Designing a minibinder against a putative squalene phytoene synthase

How can a small helical protein grip a surface that mixes oily and charged side chains? Burying nonpolar groups is generally favorable, but polar groups pay a price for leaving water, and everything has to fit. A putative squalene phytoene synthase protein from Dothideomycetes poses this problem with a largely helical site, where aromatic and aliphatic residues lie among arginines and acids. Our 71-residue binder meets it with its second and third helices.

Target sequence, possibly one domain of the protein: MPLNYDSPSFTLQTFIPPHARDAYLAIRAFNIDVARVADQTSNTTVGRMRMQFWRDAVTRALQGSPPKEPVAVLLAHAAESLNARTGGHARLGKSWFLRIISEREKALGNPPFANLAALESLCH

Starting binder: MKKELIKEFKKIKKEFKKLKSAEAMYLEQISDVFLMAVKQSDDEKEFKKMKKAAVVLEKRLEIIKAMEAAQ

Predicted starting complex, target first:
């Protein structure tokens, strides 16, 4: 099946140096958890609420104030460690996390407001 | 080896960015983590391991390219 949360061909964890391991693990765990939202919810409204939780969690984690969610805590730790080690020259970008969340949200179905916008463009 | 790895991961990241699947989007970011790791490393043993990671990513890149082309 195309939904392989953690591809068996990836031995990438063994190749990542220790100083980047937390970032690697945080991104991998985040990807798995967001991908699982569709599998864990049958209701698209509940699924979209969980995606909004993840948007808020990423924003807070990258600001240093993660919610009590293990992946958000890991992400906050990884971001802080990377910032400290590089003096701010390398950082985890919020925009990538938001892109992933939005892409996965599209797979849940038709969000209410996206359908309205799509209908308006078709009428023009 | 460091400069060559930087170029290699930059290329791999750009190639994943051109693709549409969620896996490609995820691997784009994983490639960026390796790029940052190469820039922050001076250890030849770490470079050798990250070269192996680049090989794995390149193999997966070709598979995803083929899958998307078959759409």
């Amino acid at each position: 099946m195309p939904l392989n949360y953690d591809s068996p061909s990836f031995t990438l964890q063994t190749f990542i140096p220790p100083h980047a391991r937390d970032a690697y693990l945080a991104i991998r765990a985040f990807n798995i958890d967001v991908a699982r939202v569709a599998d864990q919810t049958s209701n698209t409204t509940v699924g979209r609420m969980r995606m909004q939780f993840w948007r808020d969690a990423v924003t807070r984690a990258l600001q240093g104030s993660p919610p009590k969610e293990p992946v958000a805590v890991l992400l906050a730790h990884a971001a802080e460690s990377l910032n400290a080690r590089t003096g701010g020259h390398a950082r985890l970008g919020k925009s990538w996390f938001l892109r992933i969340i939005s892409e996965r949200e599209k797979a849940l179905g038709n969000p209410p407001f996206a359908n309205l916008a799509a209908l308006e463009s078709l009428c023009h | 080896m460091k400069k060559e790895l930087i170029k290699e991961f930059k290329k791999i990241k750009k190639e994943f960015k051109k693709l549409k699947s969620a896996e490609a989007m995820y691997l784009e970011q994983i490639s960026d983590v390796f790029l940052m790791a190469v820039k922050q490393s001076d250890d030849e043993k770490e470079f050798k391991k990250m070269k192996k990671a680049a090989v794995v990513l390149e193999k997966r890149l070709e598979i995803i390219k083929a899958m998307e082309a078959a759409q």

All structures and verdicts here come from computed predictions, and no affinity has been measured. Each variant is compared with the parent sequence, the best design up to that point. Substitutions always refer to the binder.

1. What does I30W do in helix 2? Prediction: binding is far weaker. Ile30 packs against target Tyr24 and Ile27. Tryptophan keeps Tyr24 and reaches target Leu12, Gln13 and Ile16, but gives up Ile27, while binder Tyr26 and Val33 also lose contacts. The large ring probably disturbs how the helix sits, despite touching more residues.

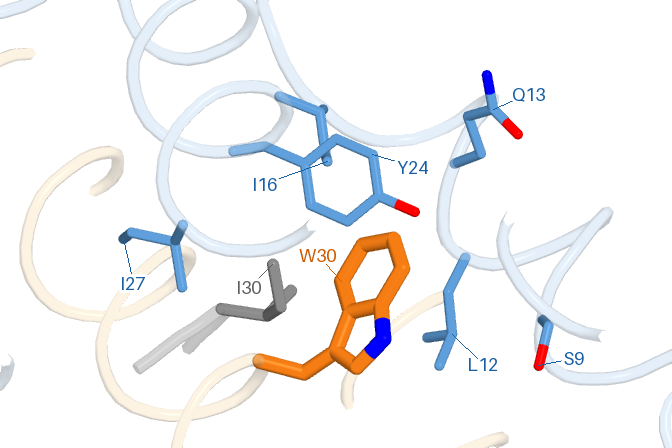
I30W near target Leu12, Tyr24 and Ile27, with the old side chain gray, the new one orange and target residues blue. These views use one predicted model apiece and draw its polar contacts as dashes; the text counts only contacts that most of the models share.

2. How does Y26A, a turn earlier in that helix, fare? Prediction: it is inferior by the score. Tyrosine lies against target Ile27, Arg28 and Asn31, whereas alanine only grazes the target's Asn31 and Leu122. Binder Ile30 also loses target Ile27. New contacts from binder Glu23 and Leu27 to target Leu122 apparently cannot replace the broad aromatic surface.

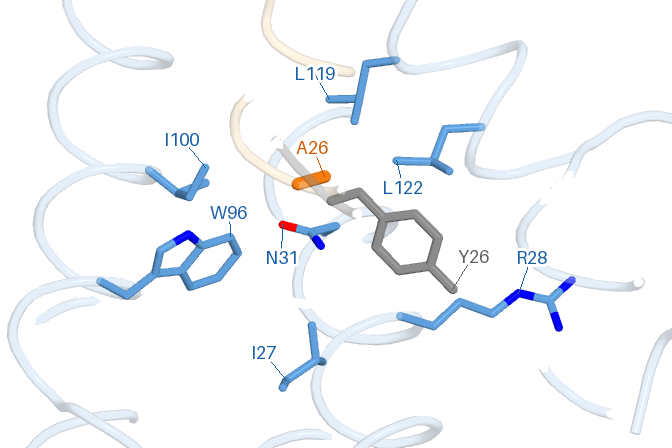
Y26A near target Ile27, Arg28 and Asn31.

3. What follows from Q29R+I30F, at adjacent helix 2 positions? Prediction: this is a much poorer binder. Arg29 keeps glutamine's partners, target Ile27 and Trp96. Phe30 adds target Ser9 and Leu12 to isoleucine's contacts, and binder Val33 loses target Tyr24. A charge against nonpolar residues could be costly, as could another bulky ring at 30; the pair cannot separate these explanations.

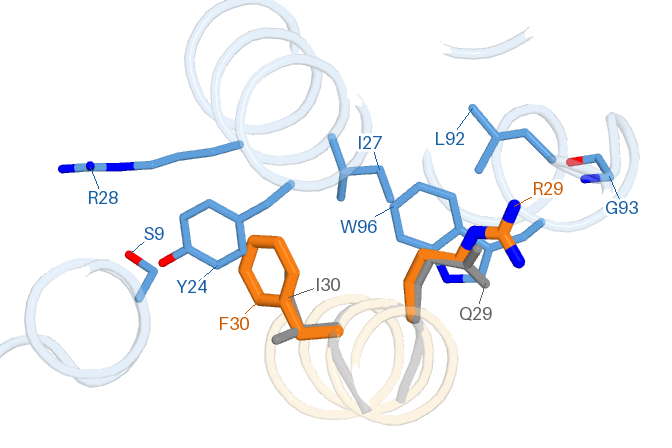
Q29R+I30F near target Tyr24, Ile27 and Trp96.

4. And what of Q29V alone? Prediction: binding is stronger. Valine touches the same target residues, Ile27 and Trp96, plausibly suiting them better than a polar amide does. Binder Ala22 gains target Glu103 and binder Asp32 gains target Trp96, although binder Val33 loses target Tyr24. This variant becomes the parent sequence.

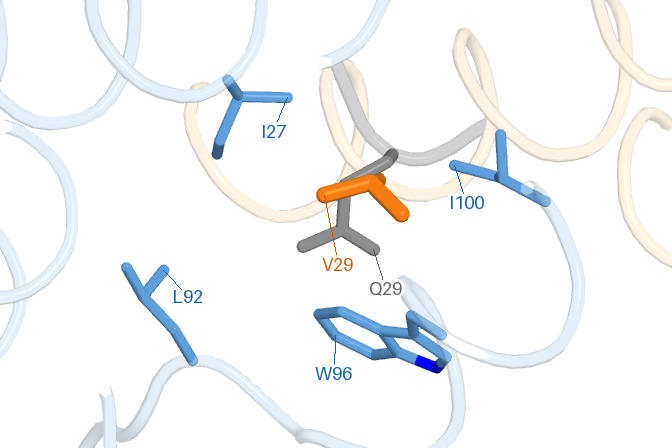
Q29V near target Ile27 and Trp96.

5. Does I63V, in helix 3, make a difference? Prediction: the score is essentially unchanged. Neither side chain makes lasting contact with the target, so removing one carbon has little to act on. The parent sequence stands.

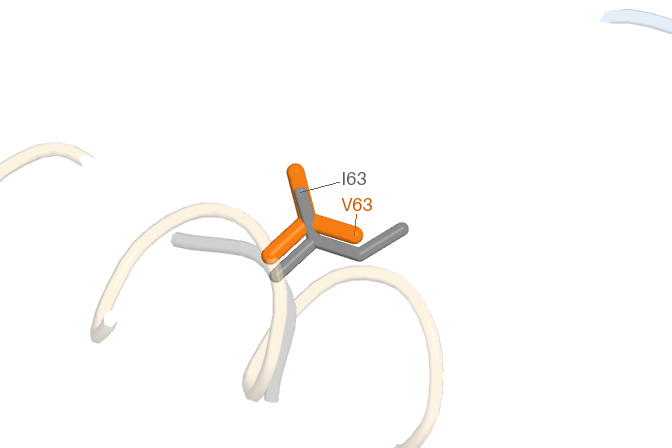
I63V, with no target residue near enough to draw.

6. What happens when A22D puts an acid early in helix 2? Prediction: binding is about the same. Alanine touches target Glu103 and Arg104; aspartate keeps only Arg104 and forms a salt bridge with it. Contacts shift elsewhere too, with binder Val29 and Ile30 both losing target Ile27, which may offset the bridge. Ala22 stays.

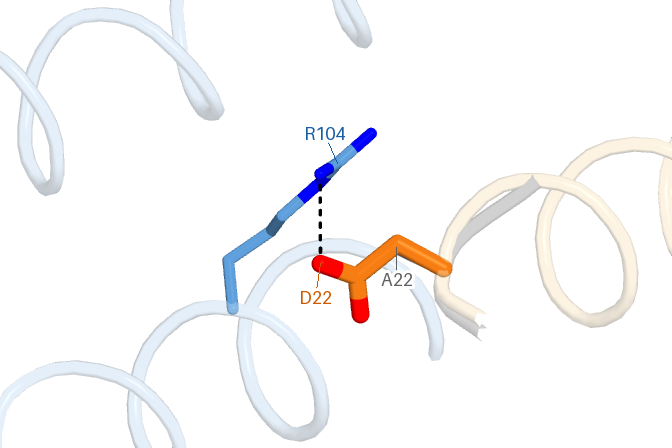
A22D near target Arg104, with the old binder laid onto the new pose.

7. How does F34W+R60L, spanning both helices, compare? Prediction: it is level with the parent sequence. Tryptophan adds target Phe15 to phenylalanine's partners, Leu12 and Ile16, and Leu60 touches target Pro8 just as arginine does. This nonpolar patch seems to have room for a larger ring, but the pair brings no net gain and is dropped.

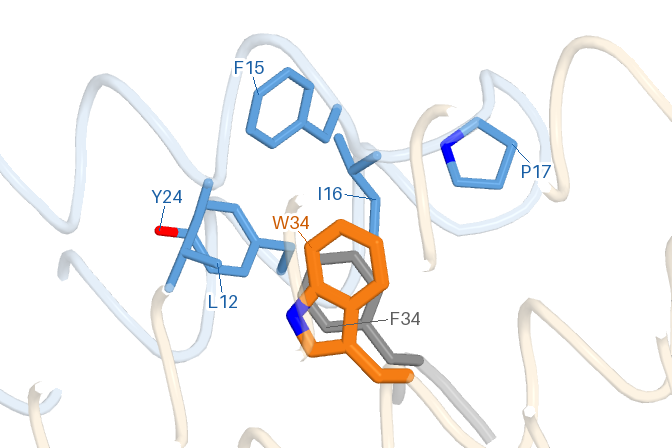
F34W near target Leu12, Phe15 and Ile16.

8. What about K49R in helix 3? Prediction: it is neither superior nor inferior by the score. Both long, positive side chains rest on target Phe15, so the chemistry hardly changes. Lysine remains.

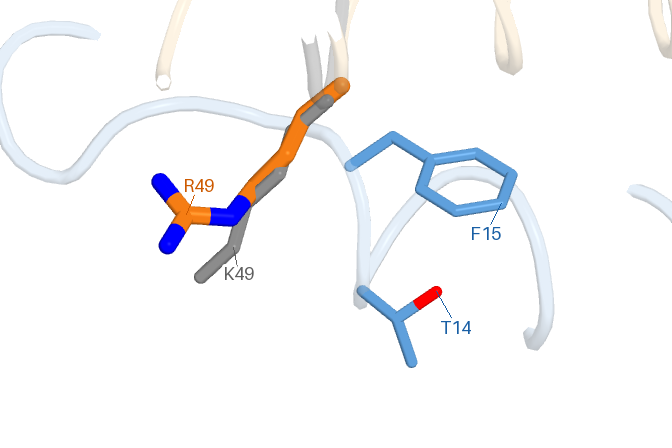
K49R near target Thr14 and Phe15.

9. Does M25L matter in helix 2? Prediction: binding is comparable. Leucine reproduces methionine's contacts with target Arg99, Ile100 and Glu103. Either nonpolar chain can presumably cover the isoleucine and the carbon stems of its charged neighbors. Methionine is retained.

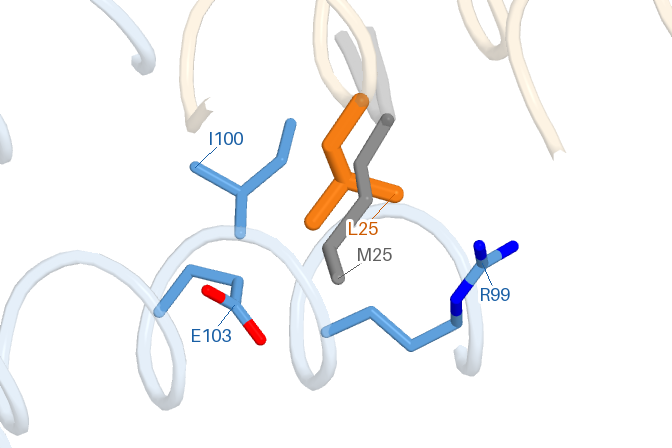
M25L near target Arg99, Ile100 and Glu103.

10. What does D32E do in the same helix? Prediction: the substitution is computed to be favorable. Both acids touch target Trp96, and no new partner appears, so the contacts do not explain the gain. Glutamate's extra methylene may fit the ring better, and it generally suits helices better than aspartate. Glu32 joins Val29 in the parent sequence.

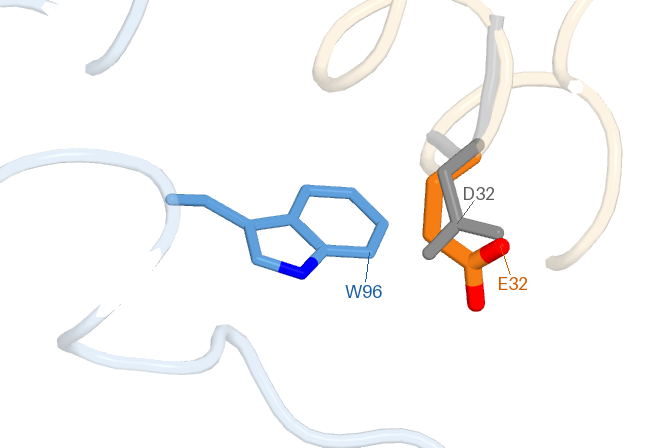
D32E near target Trp96.

11. How does A53I fare in helix 3? Prediction: the score scarcely moves. Alanine touches target Phe15, and isoleucine adds target Leu12 and Ile16. Among other shifts, binder Leu57 loses target Leu12 and binder Ala37 loses target Pro17, suggesting that packing is redistributed rather than improved. Ala53 stays.

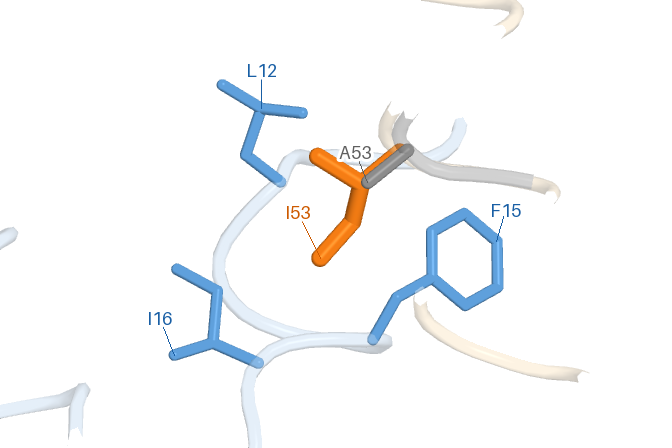
A53I near target Leu12, Phe15 and Ile16.

12. What comes of V29L+I64V, one substitution in each helix? Prediction: this is a better binder. Leucine keeps target Ile27 and Trp96 and extends to Phe97, while position 64 has no persistent contact either way. Binder Glu23 gains a salt bridge to target Arg104, and binder Glu28 meets target Trp96. Fuller nonpolar packing at 29 is a plausible cause, but neither substitution is tested alone. Both enter the parent sequence.

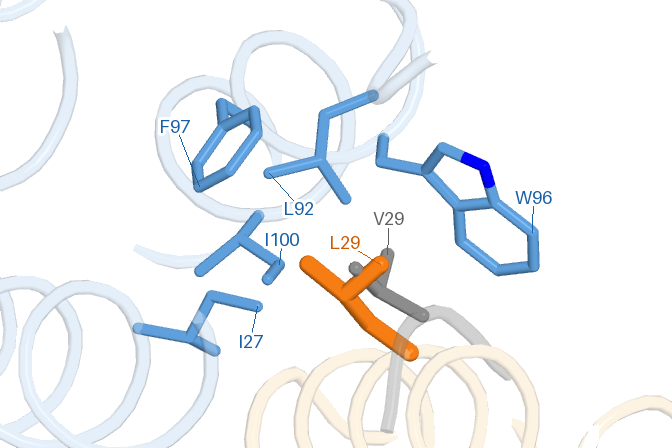
V29L near target Ile27, Trp96 and Phe97.

13. What if K49A+I63K relocates a positive charge along helix 3? Prediction: binding is little changed. Alanine still touches target Phe15, suggesting that lysine's length and charge are dispensable there. Ile63 only brushes target Leu3, and its replacement finds no stable partner. Neither substitution is kept.

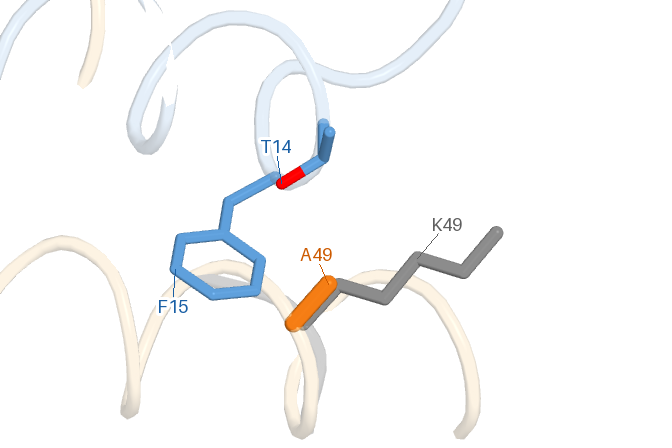
K49A near target Thr14 and Phe15.

14. Does V33I+K49T, across both helices, shift the result? Prediction: it ties with the parent sequence. Val33 skims several target residues, whereas isoleucine settles against the target's Ala23 and Ile27. Thr49, like lysine, touches target Phe15. A hydrogen bond from binder Glu46 to target His19 appears, as in the previous variant, again without evident benefit. The pair is set aside.

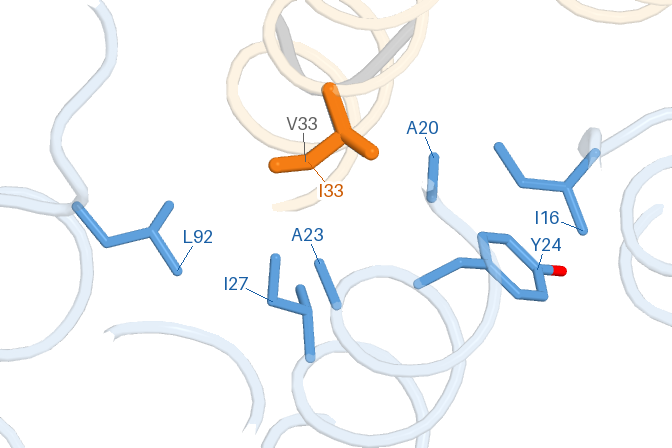
V33I near target Ala23, Tyr24 and Ile27.

15. What does A22D+Q40F do at opposite ends of helix 2? Prediction: the pair is computed to be unfavorable. Asp22 forms a salt bridge with target Arg104 but lies near the like charge of target Glu103, and binder Glu23 loses its own bridge to that arginine. Phe40 keeps target Thr86 and adds His89 and Ala90, but the backbone hydrogen bond between Gln40 and target Arg85 disappears. A22D alone is neutral on an earlier parent sequence, which casts suspicion on Q40F, though either could contribute here.

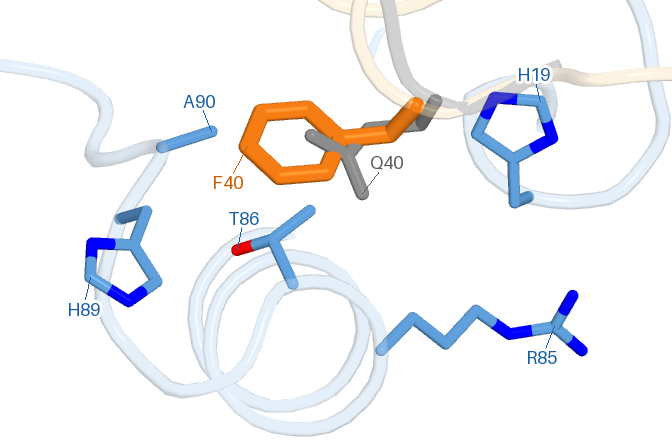
Q40F near target Arg85, Thr86, His89 and Ala90.

16. What about M50I in helix 3? Prediction: binding is much the same. Both side chains rest against target Pro17, whose nonpolar ring appears content with either shape. Methionine stays.

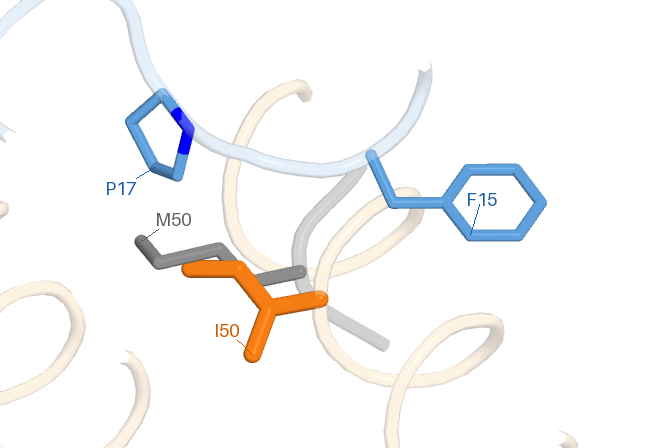
M50I near target Phe15 and Pro17.

17. Does I63W change matters farther along that helix? Prediction: it is an equivalent binder. Isoleucine's glancing touch on target Leu3 gives way to no sustained contact, so the large ring seems to have nothing to bury against. It is not adopted.

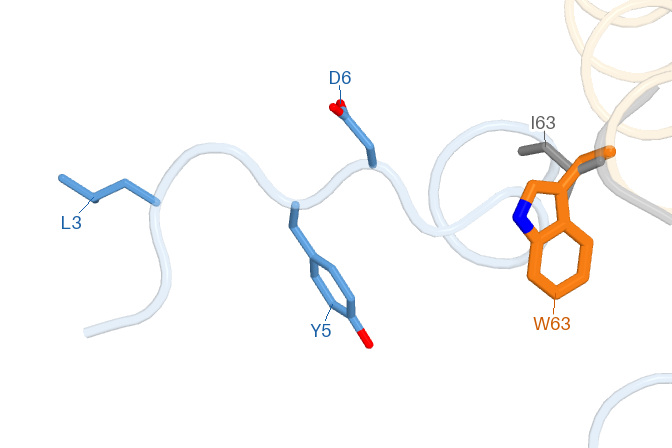
I63W near target Leu3, Tyr5 and Asp6.

18. And how does I63T compare? Prediction: the score holds steady. Small, polar threonine likewise makes no lasting contact. With valine, lysine and tryptophan also tolerated, position 63 appears to lie outside the working interface. Isoleucine remains.

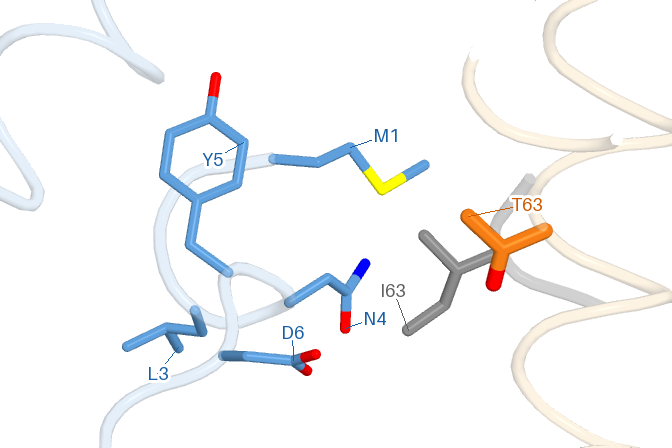
I63T near target Leu3, Tyr5 and Asp6.

19. What does F34V do in helix 2? Prediction: binding is roughly unchanged. Phenylalanine covers target Leu12 and Ile16, while valine keeps only Ile16, and binder Ala53 loses target Phe15. The contacts do not explain why these losses cost so little, but an aromatic ring seems optional here. The parent sequence is retained.

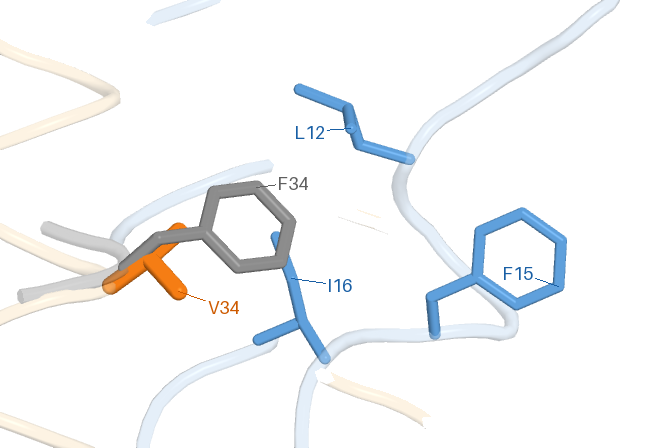
F34V near target Leu12, Phe15 and Ile16.

The best design is variant 12, carrying Q29L+D32E+I64V relative to the start. It is a far better predicted binder than the starting design, and its interface is modelled with confidence.

Final binder: MKKELIKEFKKIKKEFKKLKSAEAMYLELISEVFLMAVKQSDDEKEFKKMKKAAVVLEKRLEIVKAMEAAQ

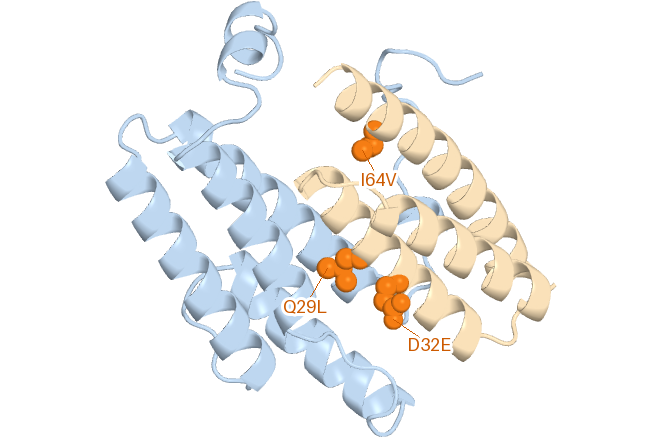
The final complex, with the target pale blue, the binder pale orange and side chains that differ from the start as orange spheres.

So what does this target want? The predictions favor a closely fitted helix 2. Binder position 29 does best with an aliphatic side chain, leucine in the best design, against target Ile27, Trp96 and Phe97. Position 32 favors glutamate over aspartate beside target Trp96. Position 26 favors tyrosine's broad surface across target Ile27, Arg28 and Asn31, and position 30 favors isoleucine against target Tyr24 and Ile27.

Around this core, binder Glu23 and Glu28 form modelled salt bridges with target Arg104 and Arg99, though neither is tested by substitution. Binder positions 25, 34, 50 and 53 accept the nonpolar alternatives tried, while 49 and 63 tolerate varied chemistry.

The predictions argue against tryptophan at 30, alanine at 26, and the combinations Q29R+I30F and A22D+Q40F. They favor side chains that suit the nonpolar surface around target Ile27 and Trp96 without displacing their neighbors; extra contacts alone are a poor guide.